# Fitting a nanobody to an archaeal ferredoxin

How does a binder grip a surface where hydrophobic side chains lie among charged ones? This site on a ferredoxin from Candidatus Woesearchaeota archaeon mixes isoleucines and tyrosines with lysines and acidic residues. A partner has to cover the nonpolar atoms while leaving the charges either water or a polar group to pair with.

Target sequence: MGKKYKIIYDKKGCIGGTICADVAPDFWKMEGDIATLTKPSAQKNEEYEELIIDEKDLQINIEAAEGCPVYVIKIIDLETGEQIVPKPR

Starting nanobody: QVQLVETGGGLVQPGGSLKLSCAASGSSSPFDWMGWYRQAPGKQRELVATMLGDLPFISEDSVKGRFTISRDNAKNTVYLQMNSLKPEDTAVYYCNAFNFRSDGPFYWGQGTQVTVSS

This is the structural model for those sequences.
């Protein structure tokens, strides 16, 4: 089993930037003024979206997350439970 | 000072049920993320379930249909209901938590042992 990561996204923190959709269009799109995850397996409610990704998709989503405000997108290593993005202090 | 304390583990026969609790203290508000991991002897720690706000997630490969995660924000507590337990569920179960708008590390409990054996 390959390493798994979870993208978590705080929609209420989104301020309308398009960077994640520009960087990683396979994973992010704009719906109106806010970004949303594109994959059918993404789980969503009013406040949050989350998606499990494989290691091969990690780097492109790190780049997307780093283009957004620090607290909007986090990526979590599901094996260790540690936050990959933003880098923990 | 944040502390996470797991309770509810124990010895149970195959087919039995347990409900684990993870109570958080030292935080003035509920955590955005609370989750359960487990680690069996000689194996890597693996994700079991998470709760992000009110959005639950259960691992499909090992526990689908048998485990349910829930939370009580008034008690700052997350629960893992484990039904139809199997010997392969034997592990130390760890709780973790964090807040989305914090630069701090994840908080981890010390774990509670679950043993499923006849």
């Amino acid at each position: 089993m390959g390493k798994k990561y979870k993208i978590i996204y705080d929609k209420k923190g989104c301020i309308g930037g398009t960077i994640c959709a520009d960087v990683a269009p396979d994973f992010w799109k704009m719906e109106g003024d806010i970004a949303t995850l594109t994959k059918p397996s993404a789980q969503k409610n009013e406040e949050y979206e989350e998606l499990i990704i494989d290691e091969k998709d990690l780097q492109i989503n790190i780049e997307a997350a780093e283009g957004c405000p620090v607290y909007v997108i986090k990526i979590i290593d599901l094996e260790t439970g540690e936050q990959i993005v933003p880098k923990p202090r | 000072q944040v502390q996470l304390v797991e309770t509810g583990g124990g010895l149970v026969q195959p087919g039995g049920s347990l409900k684990l609790s993870c109570a958080a203290s030292g935080s003035s508000s509920p955590f955005d993320w609370m989750g359960w991991y487990r680690q069996a002897p000689g194996k890597q720690r693996e994700l079991v379930a998470t709760m992000l706000g009110d959005l639950p997630f259960i691992s499909e490969d090992s526990v689908k249909g048998r485990f349910t995660i829930s939370r009580d924000n008034a008690k700052n507590t997350v629960y893992l209901q484990m039904n139809s337990l199997k010997p392969e569920d034997t592990a130390v179960y760890y709780c973790n938590a964090f807040n989305f708008r914090s630069d701090g590390p994840f908080y981890w409990g010390q774990g509670t042992q679950v043993t499923v054996s006849s």

All structures and outcomes here come from computation, and none from experiment. Residues are numbered sequentially along each chain, not by an antibody scheme.

In the starting model, the nanobody's three binding loops meet at target Ile8, through Trp33 in CDR1, Leu52 in CDR2, and Phe98 and Phe100 in CDR3. Every edit is in the nanobody, and each variant is compared with the parent sequence, meaning the best design so far.

## Gly53Lys/Leu55Pro/Arg101Lys

Problem. What follows from Gly53Lys/Leu55Pro in CDR2, together with Arg101Lys in CDR3?

Solution. Computed binding goes down. In the parent sequence, Gly53 grazes target Tyr48, Leu55 rests against target Gln43, Lys44 and Glu50, and Arg101 forms a salt bridge with target Asp10. The variant has no reliable pose, so its contacts are unknown. Adding proline and removing glycine may restrict the shape of CDR2.

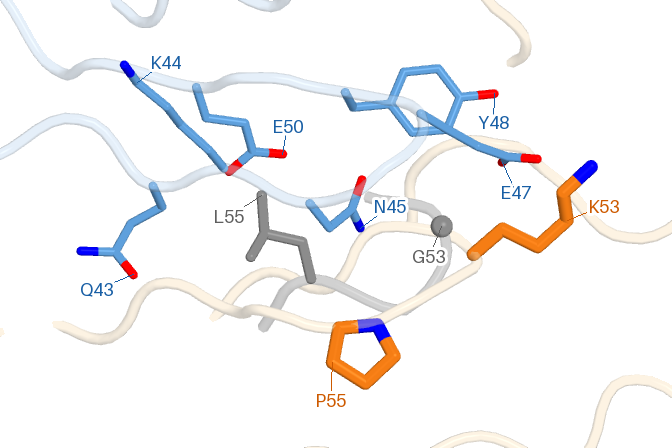
Leu55Pro and Gly53Lys, with old side chains gray, new ones orange, and target residues including Gln43, Lys44 and Tyr48 blue. Throughout, dashed lines are the polar contacts of just the one model drawn; the text counts only contacts that most of the models share.

## Leu52Phe/Leu55Glu

Problem. How does CDR2 respond to the ring and the acid of Leu52Phe/Leu55Glu?

Solution. The variant ranks lower and cannot be placed with confidence. Leu52 originally lies against target Ile8 and Tyr48, where a rigid ring may fit poorly. Glutamate at binder position 55 could also be repelled by target Glu50.

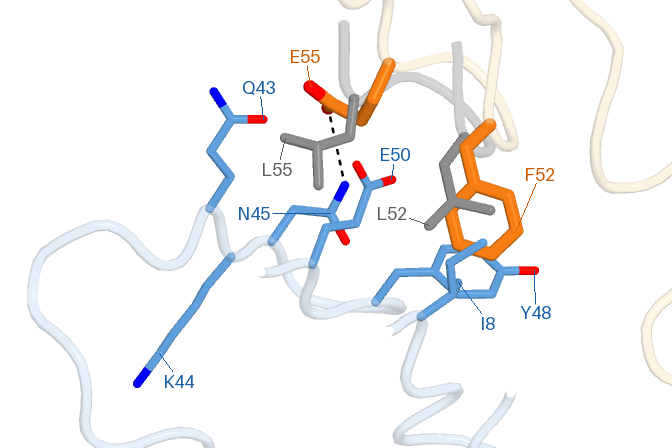
Leu52Phe and Leu55Glu beside target Ile8, Lys44, Tyr48 and Glu50.

## Thr50Ile/Asp103Ile

Problem. Thr50Ile/Asp103Ile makes a position in each of CDR2 and CDR3 hydrophobic. What is the effect?

Solution. It is a predicted loss. Thr50 hydrogen-bonds to target Lys6, and Asp103 to target Tyr71. An isoleucine side chain can make neither bond, although without a dependable pose the cause stays uncertain.

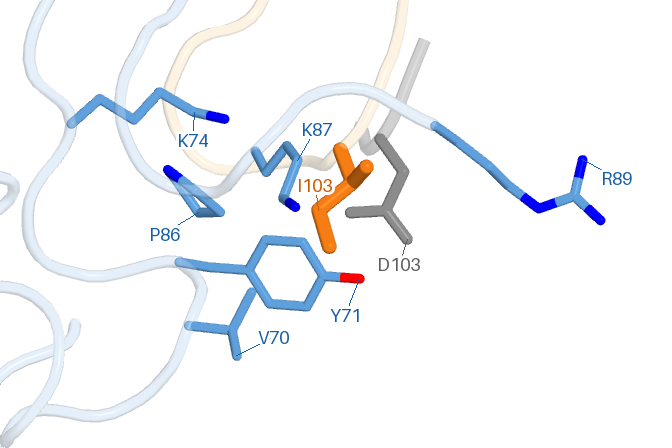
Asp103Ile, overlaid on the parent's pose, near target Tyr71, Lys74 and Arg89.

## Leu52Gly/Gly53Arg

Problem. What if Leu52Gly/Gly53Arg moves the bulk one step along CDR2?

Solution. The modelled interaction gets weaker, and no clear pose emerges. Glycine removes the side chain that covers target Ile8 and Tyr48, and a charged arginine next door is probably a poor substitute.

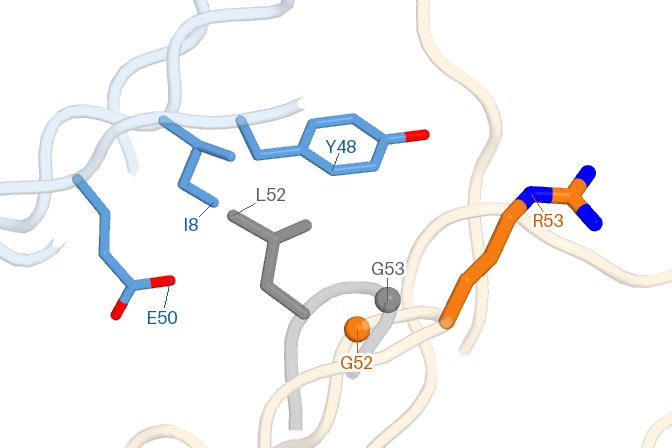
Leu52Gly and Gly53Arg with target Ile8, Tyr48 and Glu50.

## Pro56Ser/Phe100Tyr

Problem. Pro56Ser/Phe100Tyr frees the CDR2 backbone and adds a hydroxyl to a CDR3 ring. How does it rank?

Solution. It ranks lower. Pro56 only brushes the target, whereas Phe100 nestles among target Ile8, Tyr9, Asp10, Tyr48, Tyr71, Val72 and Lys74. A hydroxyl may be hard to accommodate there, but there is no trustworthy structure to check, and the serine may contribute.

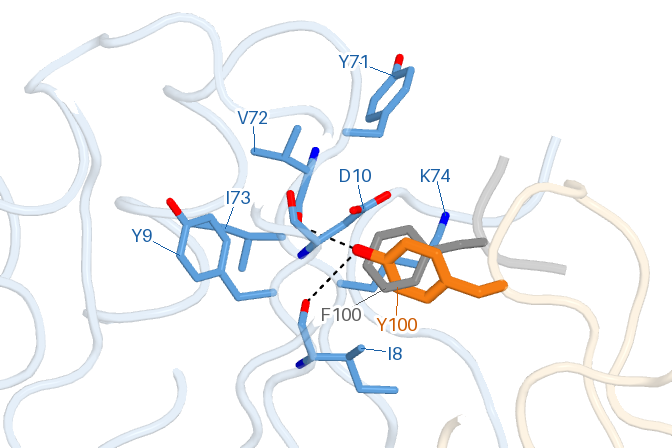
Phe100Tyr among target Ile8, Tyr9, Asp10, Val72 and Lys74.

## Asp32Trp/Thr50Leu/Leu55Val

Problem. How do the hydrophobic replacements Asp32Trp/Thr50Leu/Leu55Val fare in CDR1 and CDR2?

Solution. Computed binding drops, leaving the pose unresolved. The edits remove the side chains that hydrogen-bond to target Tyr48 (Asp32) and Lys6 (Thr50), and they shorten Leu55. The added nonpolar surface apparently does not compensate.

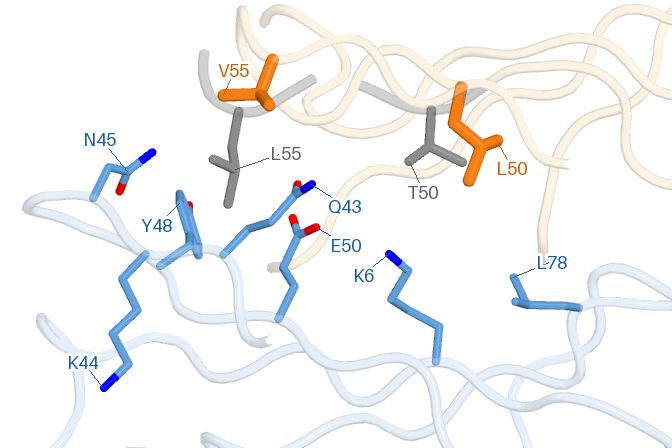
Leu55Val and Thr50Leu near target Lys6, Gln43, Lys44 and Glu50.

## Asp103Gly/Gly104Arg

Problem. Asp103Gly/Gly104Arg makes CDR3 more positive. Which way does computed binding move?

Solution. It goes up, and this variant becomes the parent sequence. Gly103 gives up the hydrogen bond to target Tyr71, Arg104 only skims target Gln83, and binder Asp54 gains a hydrogen bond to target Asn45. Asp103 is evidently dispensable, but the local contacts do not explain the gain.

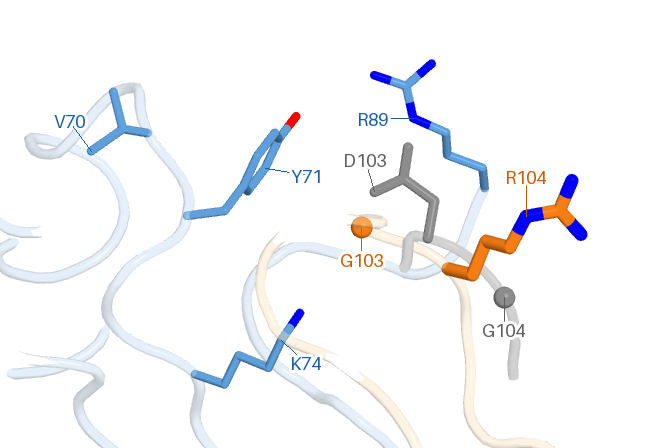
Asp103Gly and Gly104Arg with target Val70, Tyr71, Lys74 and Arg89.

## Asp32Glu/Phe106Tyr

Problem. What comes of the conservative pair Asp32Glu/Phe106Tyr, in CDR1 and CDR3?

Solution. The result is a predicted loss, with no settled pose. Asp32 hydrogen-bonds to target Tyr48, and Phe106 covers target Ile76 and Gly81. A longer acid might misalign that bond, or the new hydroxyl might lack a partner.

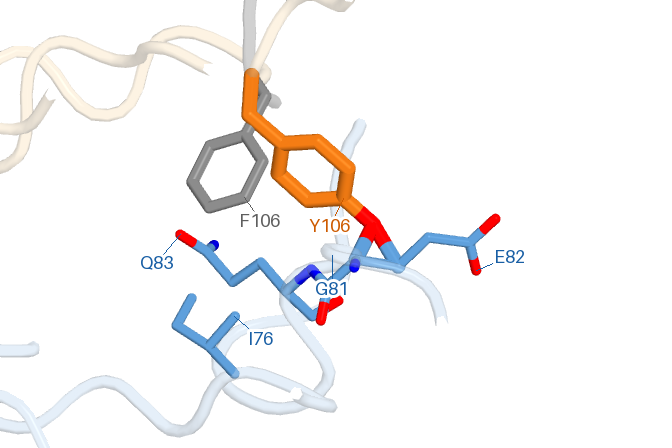
Phe106Tyr beside target Ile76, Gly81, Glu82 and Gln83.

## Leu52Pro/Asp54Asn/Phe57His

Problem. Leu52Pro/Asp54Asn/Phe57His lies wholly within CDR2. How does it compare?

Solution. It ranks far lower. In the parent sequence, Leu52 contacts target Ile8, Tyr48 and Glu50, Asp54 bonds to target Asn45, and Phe57 leans on target Lys6 and Ile52. The new contacts cannot be assigned, but proline, which lacks a backbone NH, could distort the loop.

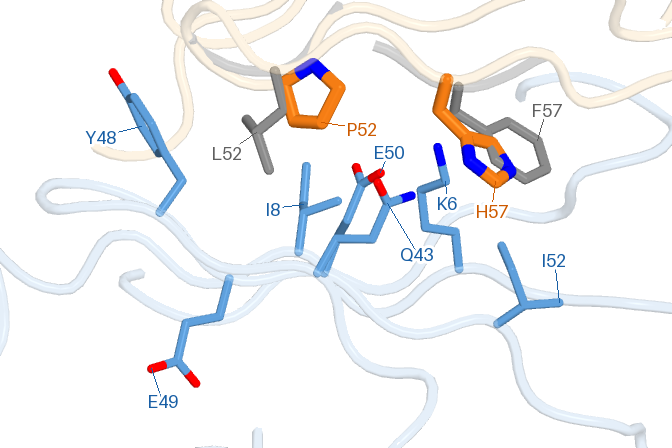
Leu52Pro and Phe57His, overlaid on the parent's pose, with target Lys6, Ile8, Tyr48 and Ile52.

## Phe57Leu/Phe100Leu/Arg104Lys

Problem. What happens when Phe57Leu/Phe100Leu/Arg104Lys trades rings for leucines and keeps the charge?

Solution. The modelled interaction gets much weaker, and no convincing pose is found. Arg104 has little contact to lose, which points toward the rings. Leucine may underfill the space Phe100 occupies between target Ile8, Tyr48, Val72 and Lys74, though that edit is not isolated.

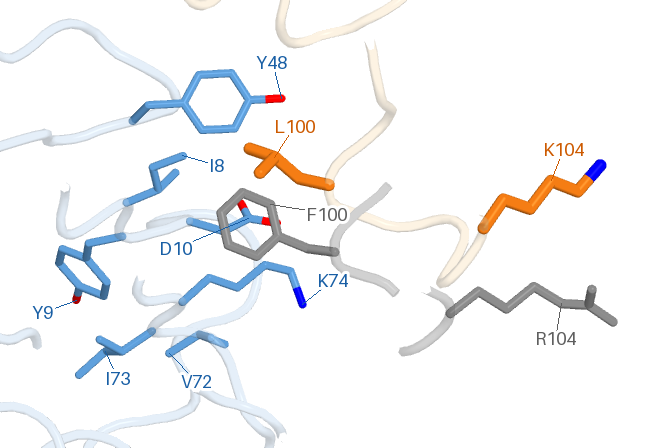
Phe100Leu and Arg104Lys with target Ile8, Tyr48, Val72 and Lys74.

## Phe98Leu/Phe106Ser

Problem. Phe98Leu/Phe106Ser takes two rings out of CDR3. What is the outcome?

Solution. It is a predicted gain, and both edits are kept. Phe98 lay against target Ile8, Lys74 and Ile76, whereas Leu98 meets target Gln83. Ser106 exchanges packing against target Ile76 and Gly81 for hydrogen bonds to the Gly81 backbone and to Glu82.

Binder Tyr37 and Asn96 also gain bonds to the backbone of this target loop, while Asp32 loses target Tyr48. A small polar residue may suit the loop's exposed polar groups better than a ring does.

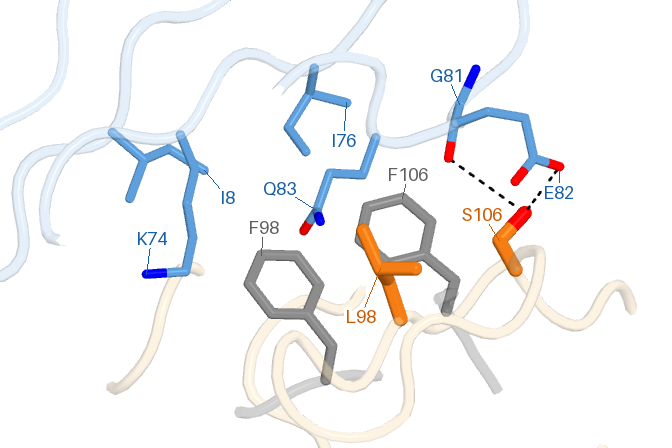
Phe106Ser and Phe98Leu near target Ile76, Gly81, Glu82 and Gln83.

## Asn96Asp/Phe100Tyr/Pro105Gly

Problem. How does CDR3 take Asn96Asp/Phe100Tyr/Pro105Gly?

Solution. Computed binding falls steeply, and the pose is uncertain. Asn96 hydrogen-bonds to the backbone of target Gly81, and aspartate cannot replace its amide as a donor. Tyrosine again alters the ring beside target Ile8, and glycine may loosen the loop near target Glu82. Any of these could contribute.

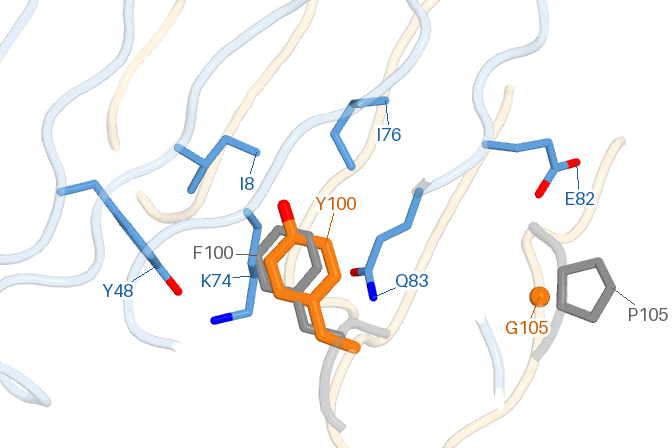
Phe100Tyr and Pro105Gly, overlaid on the parent's pose, with target Ile8, Lys74 and Glu82.

## Trp33Tyr/Asn99Thr/Pro105Ser

Problem. Trp33Tyr/Asn99Thr/Pro105Ser brings hydroxyl groups into CDR1 and CDR3. Where does it rank?

Solution. It ranks higher and is the new parent sequence. Tyr33 keeps tryptophan's contacts with target Lys6 and Ile8 but not Ile76 and Leu78. Thr99 lightly touches target Lys74, and Ser105 reaches target Pro88. Binder Asp32 regains target Tyr48, although it nears the like charge of target Asp10, and binder Tyr37 and Asn96 lose their bonds to the target backbone. No single edit can be credited for this mixed exchange.

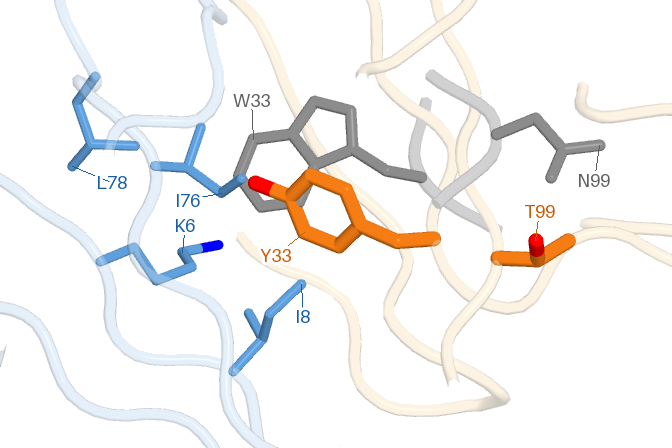
Trp33Tyr and Asn99Thr with target Lys6, Ile8, Ile76 and Leu78.

## Leu55Ala/Asn96Glu/Ser102Thr

Problem. What results when Leu55Ala/Asn96Glu/Ser102Thr trims CDR2 and adds an acid to CDR3?

Solution. A large predicted loss results. Leu55 lies across target Lys44, Asn45 and Tyr48, while alanine scarcely reaches Asn45 and Glu50. Glu96 sits against target Gly81, and Thr102 retains the backbone bond to target Lys74. Lost leucine packing is a plausible cause, as is an acid beside the target loop carrying Glu79 and Glu82.

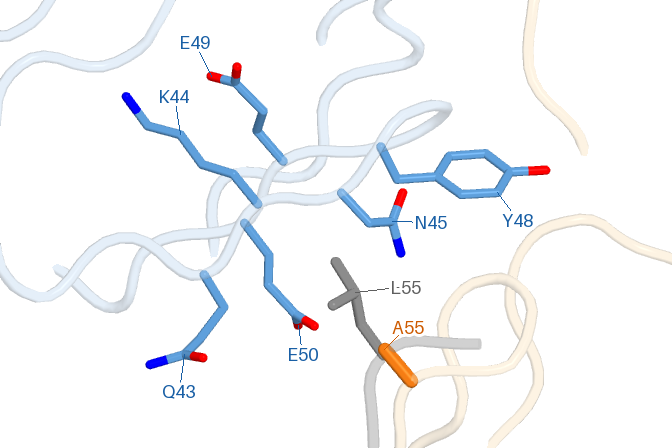
Leu55Ala beside target Lys44, Asn45, Tyr48 and Glu50.

## Asp54Ser/Leu98Phe

Problem. Asp54Ser/Leu98Phe removes a CDR2 charge and restores a CDR3 ring. How does the modelled interaction respond?

Solution. It gets weaker. Ser54 gains a hydrogen bond to target Asn45, and Phe98 meets target Ile76 and Gln83 where leucine met Lys74. Binder Asn96 recovers its bond to target Gly81, but Arg101 loses a backbone-to-backbone bond with target Tyr71. The ring may displace CDR3, though the contacts give no clear answer.

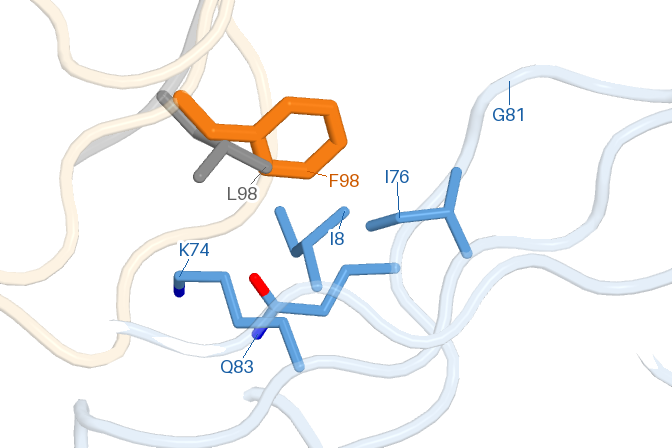
Leu98Phe among target Ile8, Lys74, Ile76 and Gln83.

## Leu52Phe/Phe57Val

Problem. What if Leu52Phe/Phe57Val relocates the aromatic ring within CDR2?

Solution. Computed binding goes down sharply, with no credible pose. Both side chains touch target strands in the parent sequence: Leu52 at Ile8, Tyr48 and Glu50, and Phe57 at Lys6 and Ile52. Another loss involving binder Leu52 suggests that its site is selective for shape.

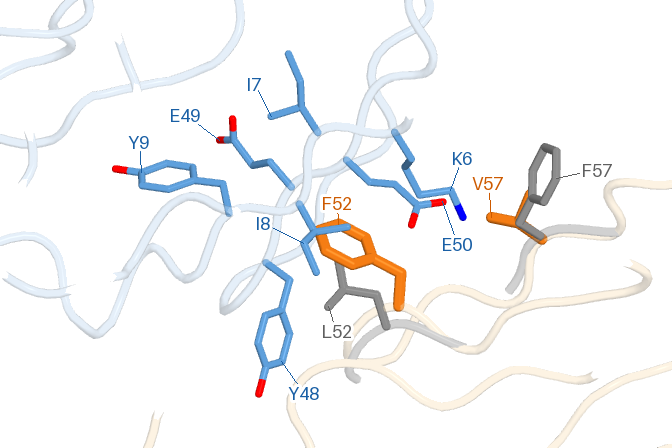
Leu52Phe and Phe57Val, overlaid on the parent's pose, near target Lys6, Ile8, Tyr48 and Glu50.

## Leu55Asp/Thr99Asp/Ser105Asn

Problem. Leu55Asp/Thr99Asp/Ser105Asn adds negative charge to CDR2 and CDR3. How does it fare?

Solution. It ranks lower, and the pose shifts. Asp55 hydrogen-bonds to target Asn45 in place of leucine's broader packing, Asp99 finds no lasting partner, and Asn105 hardly reaches target Pro88. Binder Asp32 also loses target Tyr48. New contacts with target Gln43 and Leu78 seem not to make up the difference.

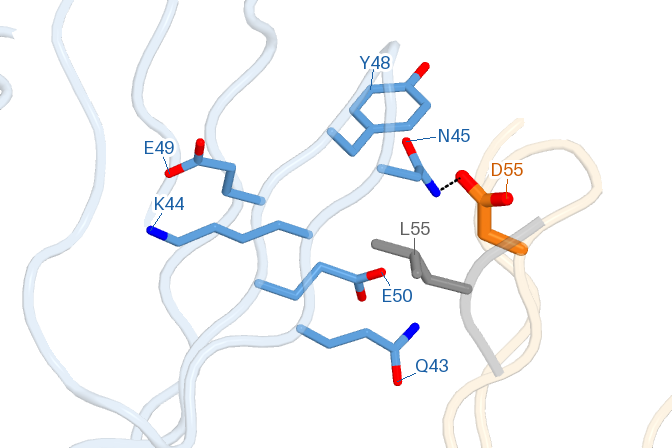
Leu55Asp with target Gln43, Lys44, Asn45 and Tyr48.

## Ser28Ile/Phe31Met/Phe57Thr

Problem. What do Ser28Ile/Phe31Met in CDR1 and Phe57Thr in CDR2 do together?

Solution. The modelled interaction gets stronger, and all three carry forward. None of the new side chains holds a stable target contact, so Phe57's packing against target Lys6 and Ile52 proves expendable here. In the binder framework, Gln44 now meets target Thr80, while Glu46 approaches the like-charged target Glu79. These contacts leave the gain unexplained.

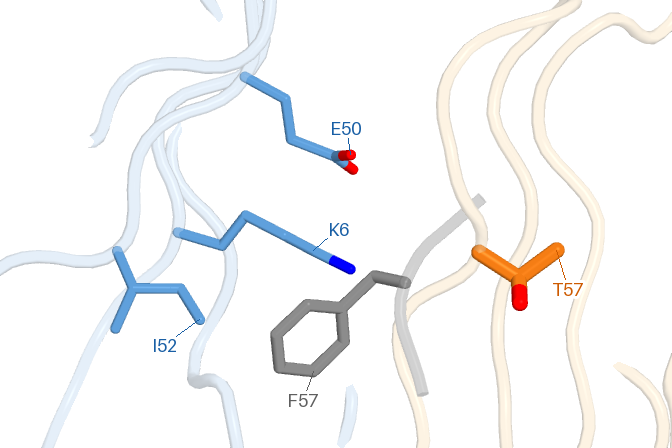
Phe57Thr near target Lys6, Glu50 and Ile52.

## Thr99Arg/Arg101Ser

Problem. Thr99Arg/Arg101Ser moves an arginine along CDR3. What does that do?

Solution. Computed binding rises, and the edits are retained. Ser101 gives up the salt bridge to target Asp10, and Arg99 only grazes target Lys74, to which Thr99 had a backbone bond. Packing grows elsewhere, as binder Tyr33, Leu55 and Leu98 reach target Ile76, Glu49 and Ile8, respectively. That closer fit may outweigh the salt bridge, since surface charges are already well served by water.

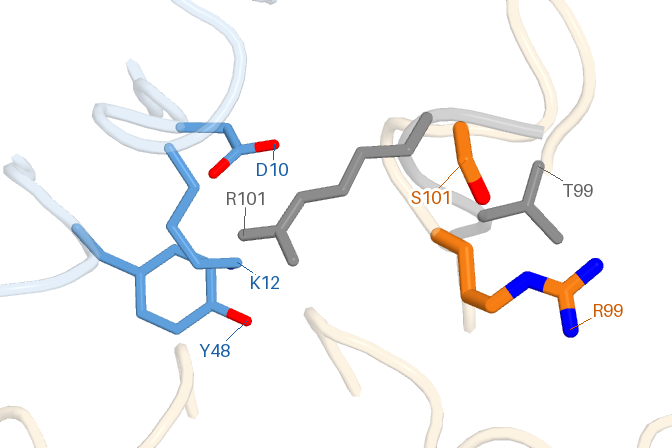
Arg101Ser and Thr99Arg with target Asp10, Lys12 and Tyr48.

## The resulting design

The Thr99Arg/Arg101Ser variant is the best overall. It ranks far above the starting nanobody and has a confidently predicted interface. It also inherits Asp103Gly/Gly104Arg, Phe98Leu/Phe106Ser, Trp33Tyr/Pro105Ser and Ser28Ile/Phe31Met/Phe57Thr.

Final sequence: QVQLVETGGGLVQPGGSLKLSCAASGSISPMDYMGWYRQAPGKQRELVATMLGDLPTISEDSVKGRFTISRDNAKNTVYLQMNSLKPEDTAVYYCNALRFSSGRSSYWGQGTQVTVSS

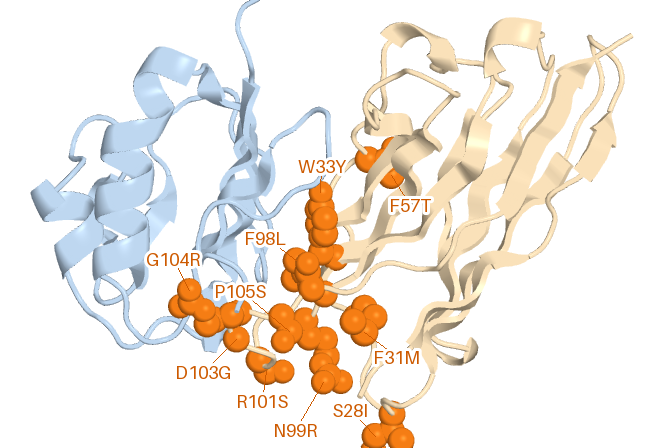
The whole final complex, with the target pale blue, the binder pale orange, and side chains that differ from the start as orange spheres.

## What this target wants from a binder

The predictions favor hydrophobic cover over target Ile8 and its neighbors, supplied by binder Tyr33, Leu52, Leu98 and Phe100, with Leu55 spanning target Gln43, Lys44, Asn45, Tyr48 and Glu49. Every variant that replaces Leu52, Leu55 or Phe100 ranks lower. Since the edits always come in groups, each positional preference is an inference.

Around that core, the models favor hydrogen-bonding side chains: Asp32 for target Tyr48, and Thr50 and Tyr33 for target Lys6. In CDR3 they prefer leucine at 98 with serine at 106, and glycine at 103 with arginine at 104, which in the final model lies against target Tyr71, Pro86 and Arg89. Framework residues Tyr37, Arg45 and Leu47 hold the target loop from Leu78 to Glu82.

The predictions argue against resizing Leu52, shortening or charging Leu55, altering the Phe100 ring, making Thr50 hydrophobic, placing a long basic residue at binder position 53, or putting an acid at 96. They tolerate losing the Phe57 ring and the Arg101 salt bridge in variants that keep the central packing.